Editing a nanobody against a DUF3126 domain-containing protein

The target is a DUF3126 domain-containing protein from Pseudomonadota: MQAQDVGRLQHYLRGVFGNNRLSVKPPAKPTAPVEVYVGEEFLGVLHRDDEEGEISYAFHMVILDEDLPV

The starting nanobody, numbered sequentially rather than by an antibody scheme: EVQLVESGGGVVQPGGSLRLSCAASGFIVNISAMYWYRQAAGIERELIASINLFGNIWYVDSVKGRFTISRDNSENTMYLQMNSLRAEDTGLYYCTADIVVKEGGPREKYEYWGQGTLVTVSS

Modelled complex:
């Protein structure tokens, strides 16, 4: 994932979620995934997919059943 | 609490093979990436191989073609198959992982380290 993609993804996601505290952190090591935070809370990771002749980005977030409302 | 435990180190002759394992245990939300480092005497630790949850893999040039990293997400375990071992591969091998945890508050991602497993390649 290129550095310029990180900035574009951050801008897009802040707009979609309406939250300027959202940040996209570039990877620090080879194959480390790109990370998404709101403030200091970790939300998930981004994966760039360029199969099928088009570029897309997947946001992977684990949601625990115990966190869902009763 | 979260722990990483390495195993599989030992003494082997040049040209031999070893398989290292790294098992994560504890209350884990997710493991986003896992890594192998090695440290020879008197040298800083070197990242040698990595794998992420999407199956992306990286190797440092000195081990390409000889080492194979793999990951079993169902058991939160990573492996390093080391073939064609050389004397310069001797060192302490550490597994590390980016692990997401939650303890009643917000989710947090931390880097965890094992204690290391010794690999000695000697004739």
């Amino acid at each position: 994932m290129q550095a310029q993609d990180v900035g574009r993804l951050q801008h897009y996601l802040r707009g979609v979620f309406g939250n300027n505290r959202l940040s996209v952190k570039p990877p620090a090591k080879p194959t480390a995934p790109v990370e998404v935070y709101v403030g200091e809370e970790f939300l998930g990771v981004l994966h760039r997919d360029d199969e099928e002749g088009e570029i897309s980005y997947a946001f992977h977030m684990v949601i625990l059943d115990e966190d869902l409302p009763v | 609490e979260v722990q990483l435990v390495e195993s599989g180190g030992g003494v082997v002759q040049p040209g031999g093979s070893l398989r290292l394992s790294c098992a994560a245990s504890g209350f884990i939300v997710n493991i986003s990436a896992m890594y192998w480092y090695r440290q020879a005497a008197g040298i800083e630790r070197e990242l040698i191989a990595s794998i992420n949850l999407f199956g992306n893999i990286w190797y440092v040039d000195s081990v390409k073609g000889r080492f194979t990293i793999s990951r079993d997400n169902s058991e939160n375990t990573m492996y390093l198959q080391m073939n064609s071992l050389r004397a310069e591969d001797t060192g302490l091998y550490y597994c590390t992982a980016d692990i997401v945890v939650k303890e009643g508050g917000p989710r947090e991602k931390y880097e965890y380290w094992g204690q290391g497993t010794l690999v000695t390649v000697s004739s």

All structures and binding effects described here are computed predictions, not measurements.

Problem. What happens with Phe54→Asn, in the nanobody's CDR2 loop?

Solution. Predicted binding is much weaker. Phe54 rests against Val45, Leu46, His47 and His60 on the target's strands, whereas the Asn variant has no reliable bound arrangement. A small polar amide probably cannot replace a broad nonpolar ring here. Phe54 stays.

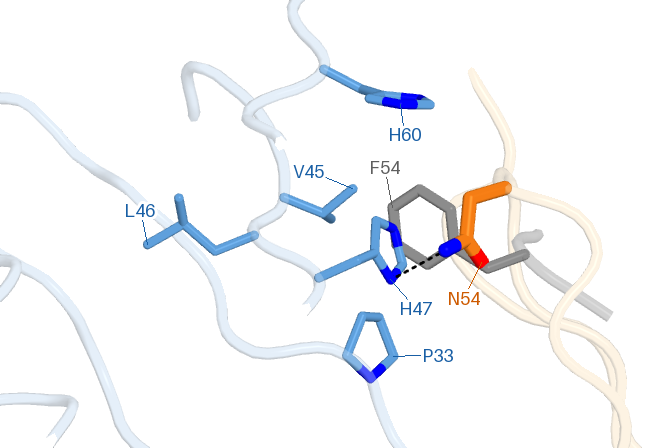
Phe54→Asn near target Val45, Leu46, His47 and His60, with the old side chain gray, the new one orange and target residues blue. Each close-up shows one of several predicted models, with close polar atoms joined by dashes; the description keeps to bonds found in a majority of the models.

Problem. How does the starting design respond to Phe54→Tyr together with Phe27→Val in CDR1?

Solution. It ranks lower, and neither edit is kept. Binder Phe27 has no consistent contact with the target, and the variant's placement is uncertain. Tyr retains the ring but adds a hydroxyl that may be costly to bury, although Val27 could also be disturbing CDR1.

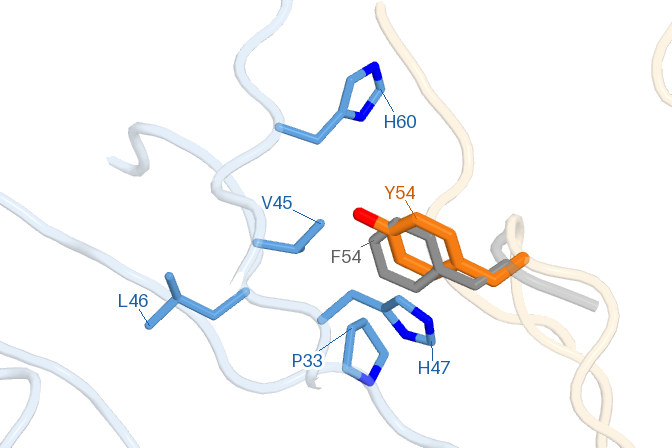
Phe54→Tyr beside target Val45, Leu46, His47 and His60.

Problem. What follows from Lys102→Phe and Lys109→Val, both in CDR3?

Solution. Computed binding goes down sharply. Lys102 forms a salt bridge with target Asp67, while Lys109 pairs with target Glu35 and lies against target Phe42. The variant cannot be placed confidently, plausibly because uncharged side chains cannot pair with those acids. The lysines stay.

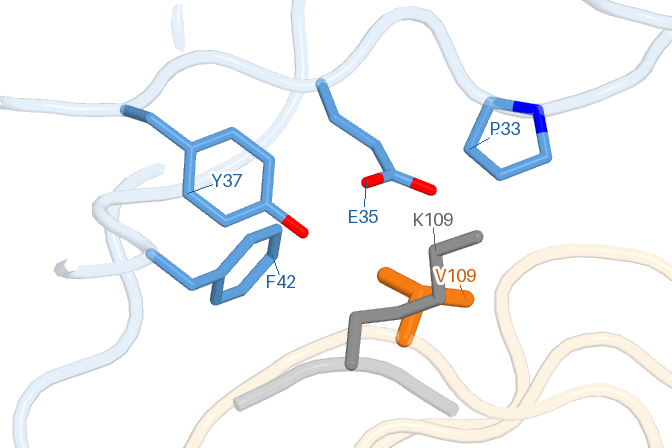
Lys109→Val with target Glu35, Tyr37 and Phe42.

Problem. Where do Asn56→Glu in CDR2 and Arg107→Leu in CDR3 leave the design?

Solution. Predicted affinity increases greatly, making this the best design so far. Glu56 touches target Thr31, as Asn did. Arg107 hydrogen-bonds to the target backbone at Phe42 and Val62; Leu gives up those bonds and settles against target Leu64. Elsewhere, binder Ser32 meets target Pro33 and binder Lys102 meets target Leu64 and Glu66, while some packing on target Leu46, His60 and Val62 is lost. Leucine against leucine may be the better chemical match, but the trial cannot separate the edits. Both carry forward.

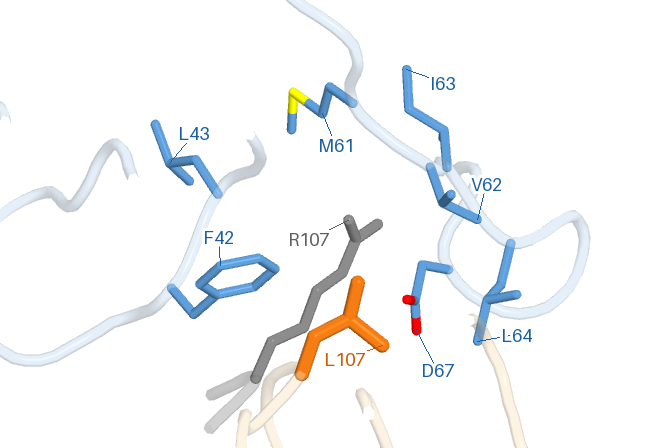
Arg107→Leu among target Phe42, Val62, Leu64 and Asp67.

Problem. What is the effect of Tyr35→Val in CDR1 with Asn52→Ser in CDR2?

Solution. The variant ranks far below the best design so far and is set aside. Tyr35 leans on target Lys29, which Val hardly reaches. Ser52 still touches target Thr31 but lacks Asn's hydrogen bond to its backbone. Target Lys29 also loses its hydrogen bond with binder Tyr37 and pairs with binder Asp98. The shorter side chains seem to fit this target loop more loosely.

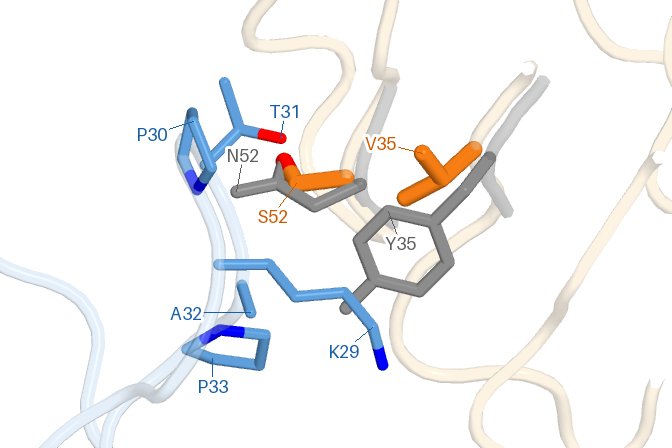
Asn52→Ser and Tyr35→Val along the target loop from Lys29 to Pro33.

Problem. How does Phe54→Asn fare now that the binder carries Glu56 and Leu107?

Solution. It is again predicted to diminish binding greatly. Phe54 covers target Val45, His47 and His60, while Asn reaches only His47. Because the edit stands alone, the loss belongs to this position, and it likely reflects the surface left uncovered. Phe54 is retained.

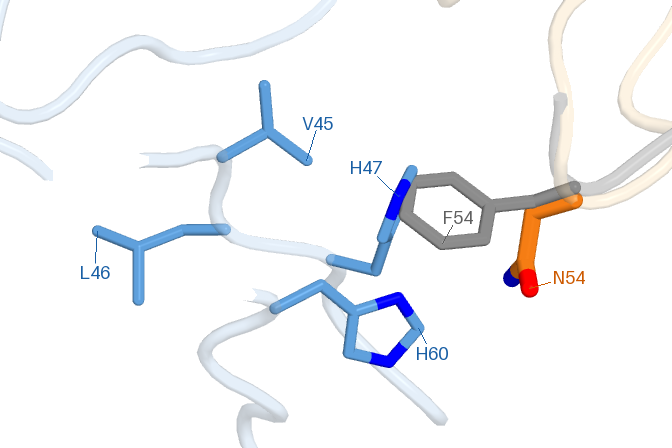
Phe54→Asn facing target Val45, Leu46, His47 and His60.

Problem. What about the adjacent CDR2 edits Ser50→Arg and Ile51→Thr?

Solution. Predicted binding is far weaker, so both are dropped. Ser50 hydrogen-bonds to target Thr31 and the backbone of target Pro30, while Ile51 only grazes Thr31. No dependable complex emerges for the variant. Arg may be too long for a space where serine fits closely, and Thr51 may alter the support for CDR2.

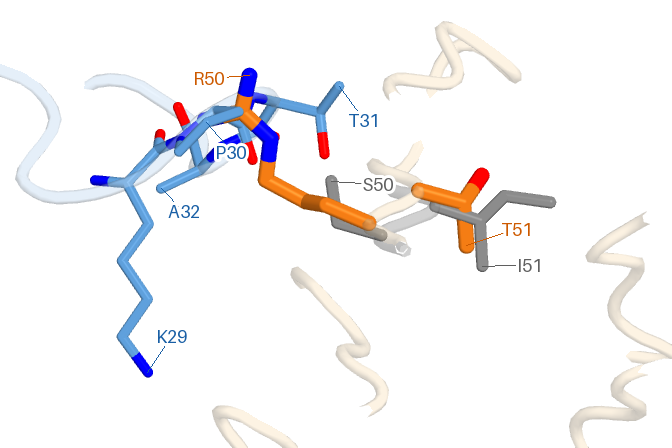
Ser50→Arg and Ile51→Thr, laid onto the earlier design's pose, near target Pro30 and Thr31.

Problem. How does Phe54→Val combine with Val100→Lys in CDR3?

Solution. Predicted affinity decreases steeply, and the pair is discarded. The new contacts are uncertain, but Val is probably too short to span target Val45, His47 and His60 as Phe54 does. Lys100 also puts a charge where Val100 offers a nonpolar surface to target Phe42. Either change could be responsible.

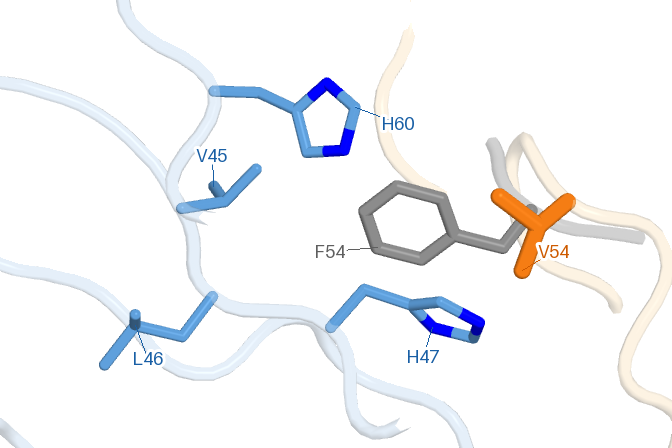
Phe54→Val opposite target Val45, His47 and His60.

Problem. Suppose CDR2 takes Ser50→Phe and Phe54→Leu. What results?

Solution. This variant ranks much lower and is not carried on. It has no trustworthy bound position, so the explanation rests on chemistry. Phe50 adds bulk and lacks a hydroxyl for target Pro30 and Thr31. Leu54 remains hydrophobic but may miss the flat ring's fit against the target histidines.

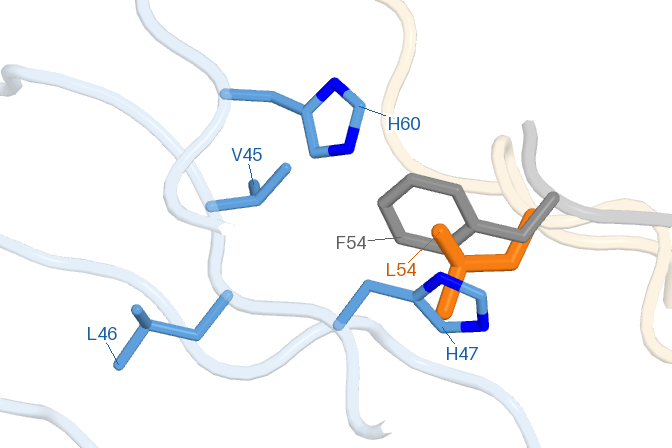
Phe54→Leu, laid onto the earlier design's pose, by target Val45, His47 and His60.

Problem. What do Glu56→Asp in CDR2 and Pro106→Leu in CDR3 do?

Solution. Computed binding is about the same. Asp56 keeps the contact with target Thr31 and adds a hydrogen bond to target His47, while Leu106 lies against target Glu41 as Pro does. Binder Asn52 also reaches target Pro33, and binder Lys102 pairs with target Glu66. Added contacts evidently need not raise the ranking, and the best design so far stands.

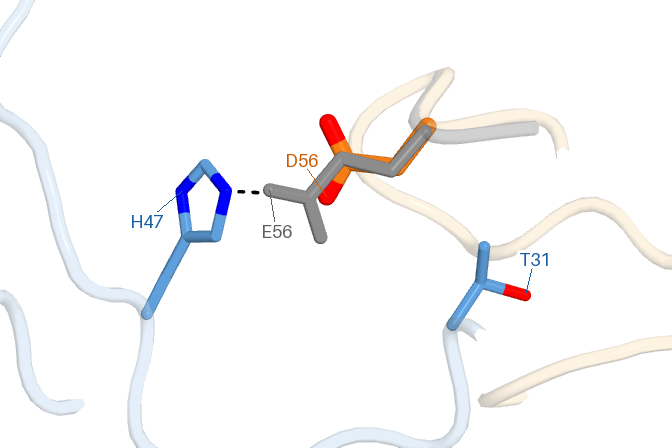
Glu56→Asp with target Thr31 and His47.

Problem. How does the design take Ile51→Asn and Asn52→His in CDR2?

Solution. Predicted binding becomes much weaker, and neither edit survives. Position 51 loses its faint contact with target Thr31. His52 merely brushes the target loop, without Asn's hydrogen bond to the Thr31 backbone. Binder Leu47 and Ser50 also let go of target Pro30. Despite some new packing nearby, the larger ring or the polar residue at 51 may unsettle the fit.

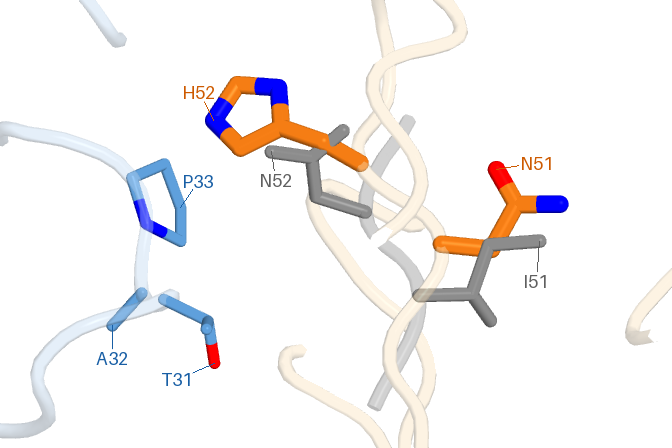
Asn52→His and Ile51→Asn near target Thr31, Ala32 and Pro33.

Problem. What comes of Ser32→Gln in CDR1 alongside Glu56→Asp?

Solution. The ranking is essentially unchanged, so the edits are not adopted. Ser32 sits against target Pro33; Gln extends toward target Phe42 and Val45 but only skims them and Pro33. Its polar tip may have little to offer these nonpolar residues. Asp56 again hydrogen-bonds to target His47.

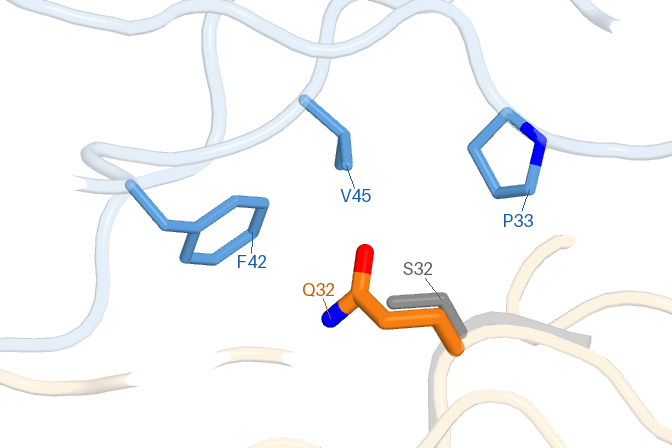
Ser32→Gln beside target Pro33, Phe42 and Val45.

Problem. And what does Ser32→Leu do on its own?

Solution. It is predicted to boost binding. Leu keeps the contact with target Pro33 and also nestles against target Phe42 and Val45. Binder Glu56 gains a hydrogen bond to target His47, and binder Lys109 packs against target Glu35. This lone edit earns the credit, probably because a branched hydrocarbon fills a nonpolar patch that Ser is too small, and Gln too polar, to use. Leu32 joins the best design so far.

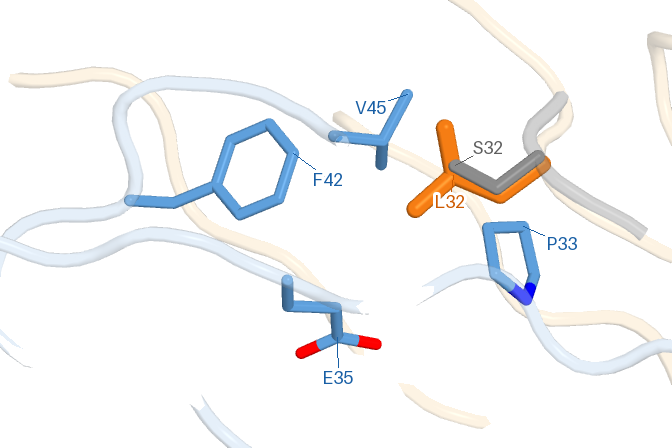
Ser32→Leu among target Pro33, Glu35, Phe42 and Val45.

Problem. What happens with Asn30→Leu in CDR1 and Glu108→Lys in CDR3?

Solution. Computed binding goes up, and both edits enter the best design so far. Position 30 only grazes target Val62, before and after. Glu108 has no lasting partner, but Lys forms a salt bridge with target Glu40. Binder Leu107 now packs against target Phe42 and shares a backbone hydrogen bond with it, while binder Lys109 leaves Phe42 and binder Val29 leaves Val62. The charge reversal is the likelier cause, though it is not tested alone.

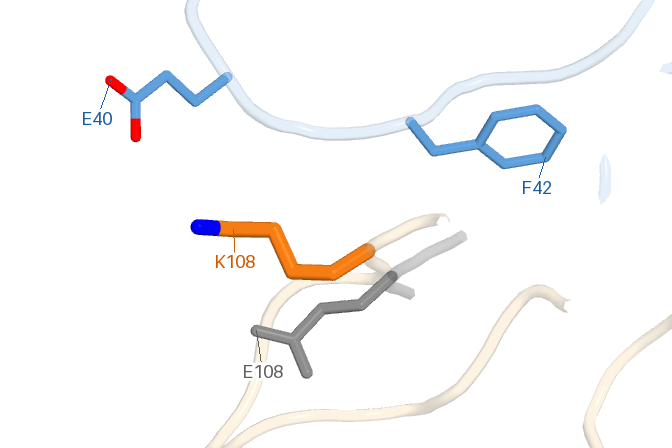
Glu108→Lys near target Glu40 and Phe42.

Problem. How do Val29→Ser in CDR1 and Leu107→Lys in CDR3 compare with that design?

Solution. Predicted affinity decreases, so Val29 and Leu107 remain. Ser29 touches target Leu64 as Val does. Lys107 keeps the contacts with target Phe42, trades target Val62 for Leu64, and adds salt bridges to target Glu41 and Asp67. The contacts do not explain the decline; possibly polar groups are costly beside Leu64.

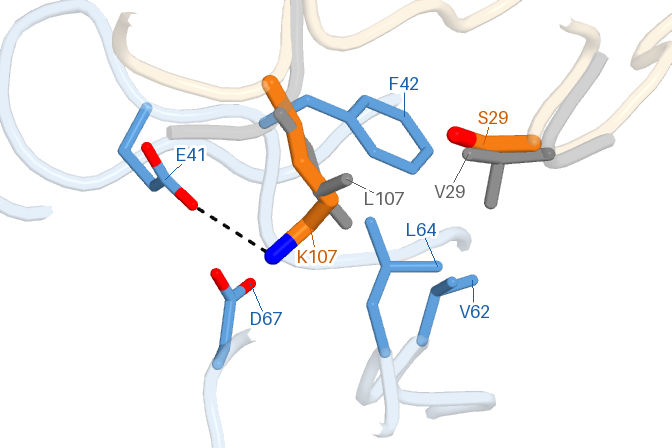
Leu107→Lys and Val29→Ser with target Glu41, Phe42, Val62, Leu64 and Asp67.

Problem. What is the outcome of Trp58→Asp in CDR2 with Pro106→Ile in CDR3?

Solution. Predicted binding holds roughly level, and neither edit is kept. Asp58 still touches target Pro30, and Ile106 still touches target Glu41. Binder Tyr37 loses its hydrogen bond to target Lys29, and binder Glu56 leaves target Thr31. The edited positions appear tolerant of quite different side chains.

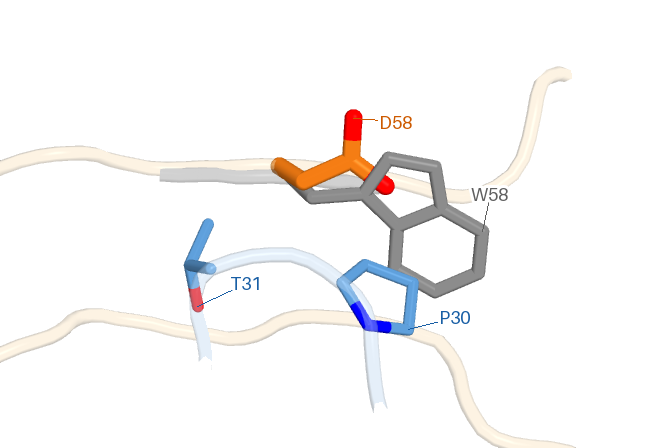
Trp58→Asp beside target Pro30 and Thr31.

Problem. What do the CDR3 edits Lys102→Arg and Lys108→Arg bring?

Solution. The variant ranks about the same, so the lysines stay. Arg102 preserves the salt bridges to target Glu66 and Asp67 but loses Lys's packing against target Leu64 and Glu66. Arg108 keeps the bridge to target Glu40, adding packing and a hydrogen bond to its backbone. Positive charge seems to matter more than which residue supplies it.

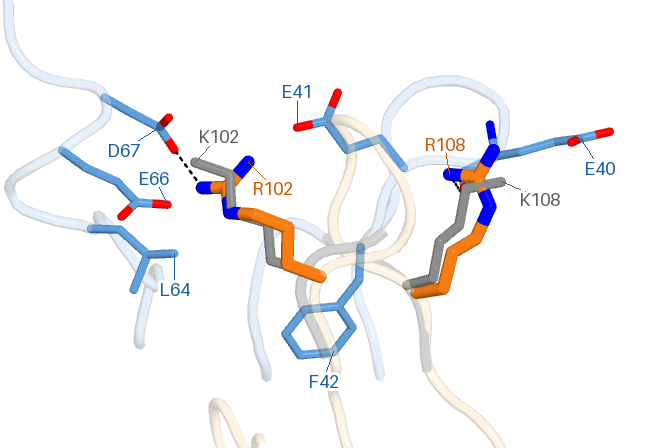
Lys102→Arg and Lys108→Arg near target Glu40, Leu64, Glu66 and Asp67.

The best design overall carries Asn30→Leu, Ser32→Leu, Asn56→Glu, Arg107→Leu and Glu108→Lys. It ranks far above the start, and its interface is predicted with confidence.

Its sequence: EVQLVESGGGVVQPGGSLRLSCAASGFIVLILAMYWYRQAAGIERELIASINLFGEIWYVDSVKGRFTISRDNSENTMYLQMNSLRAEDTGLYYCTADIVVKEGGPLKKYEYWGQGTLVTVSS

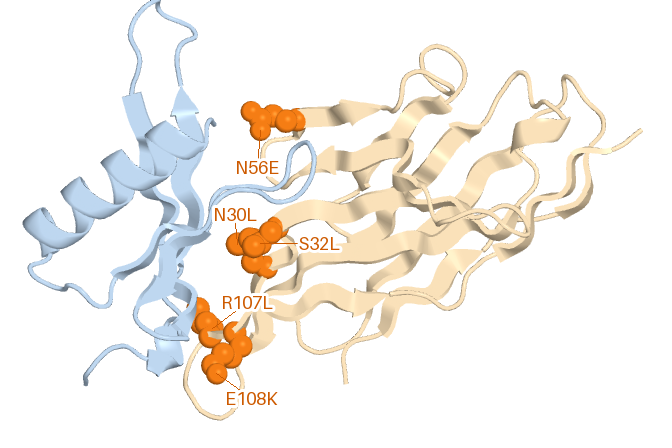
The final complex, with the target pale blue, the binder pale orange and side chains that differ from the start as orange spheres.

What, then, does this target want from a binder? The predictions favor nonpolar side chains over its strands. The clearest evidence is for binder Phe54, against target Val45, His47 and His60, and binder Leu32, against target Pro33, Phe42 and Val45. Binder Val29, Val100 and Leu107 fit the same pattern around target Phe42, Val62 and Leu64, though they are tested only in paired edits.

Along the target loop from Lys29 to Thr31, the predictions favor compact hydrogen-bonding residues, binder Ser50 and Asn52, with Tyr35 alongside. In CDR3 they favor positive charges at 102, 108 and 109, facing target Glu66 and Asp67, Glu40, and Glu35 respectively. Binder positions 58 and 106 appear more permissive, and 56 accepts either acid.

The changes to avoid, by these predictions, are replacing the binder's Phe54, crowding or reshaping its residues 50 to 52, and stripping the CDR3 charges. Extra hydrogen bonds or salt bridges in a modelled complex are not by themselves a reason to prefer a design.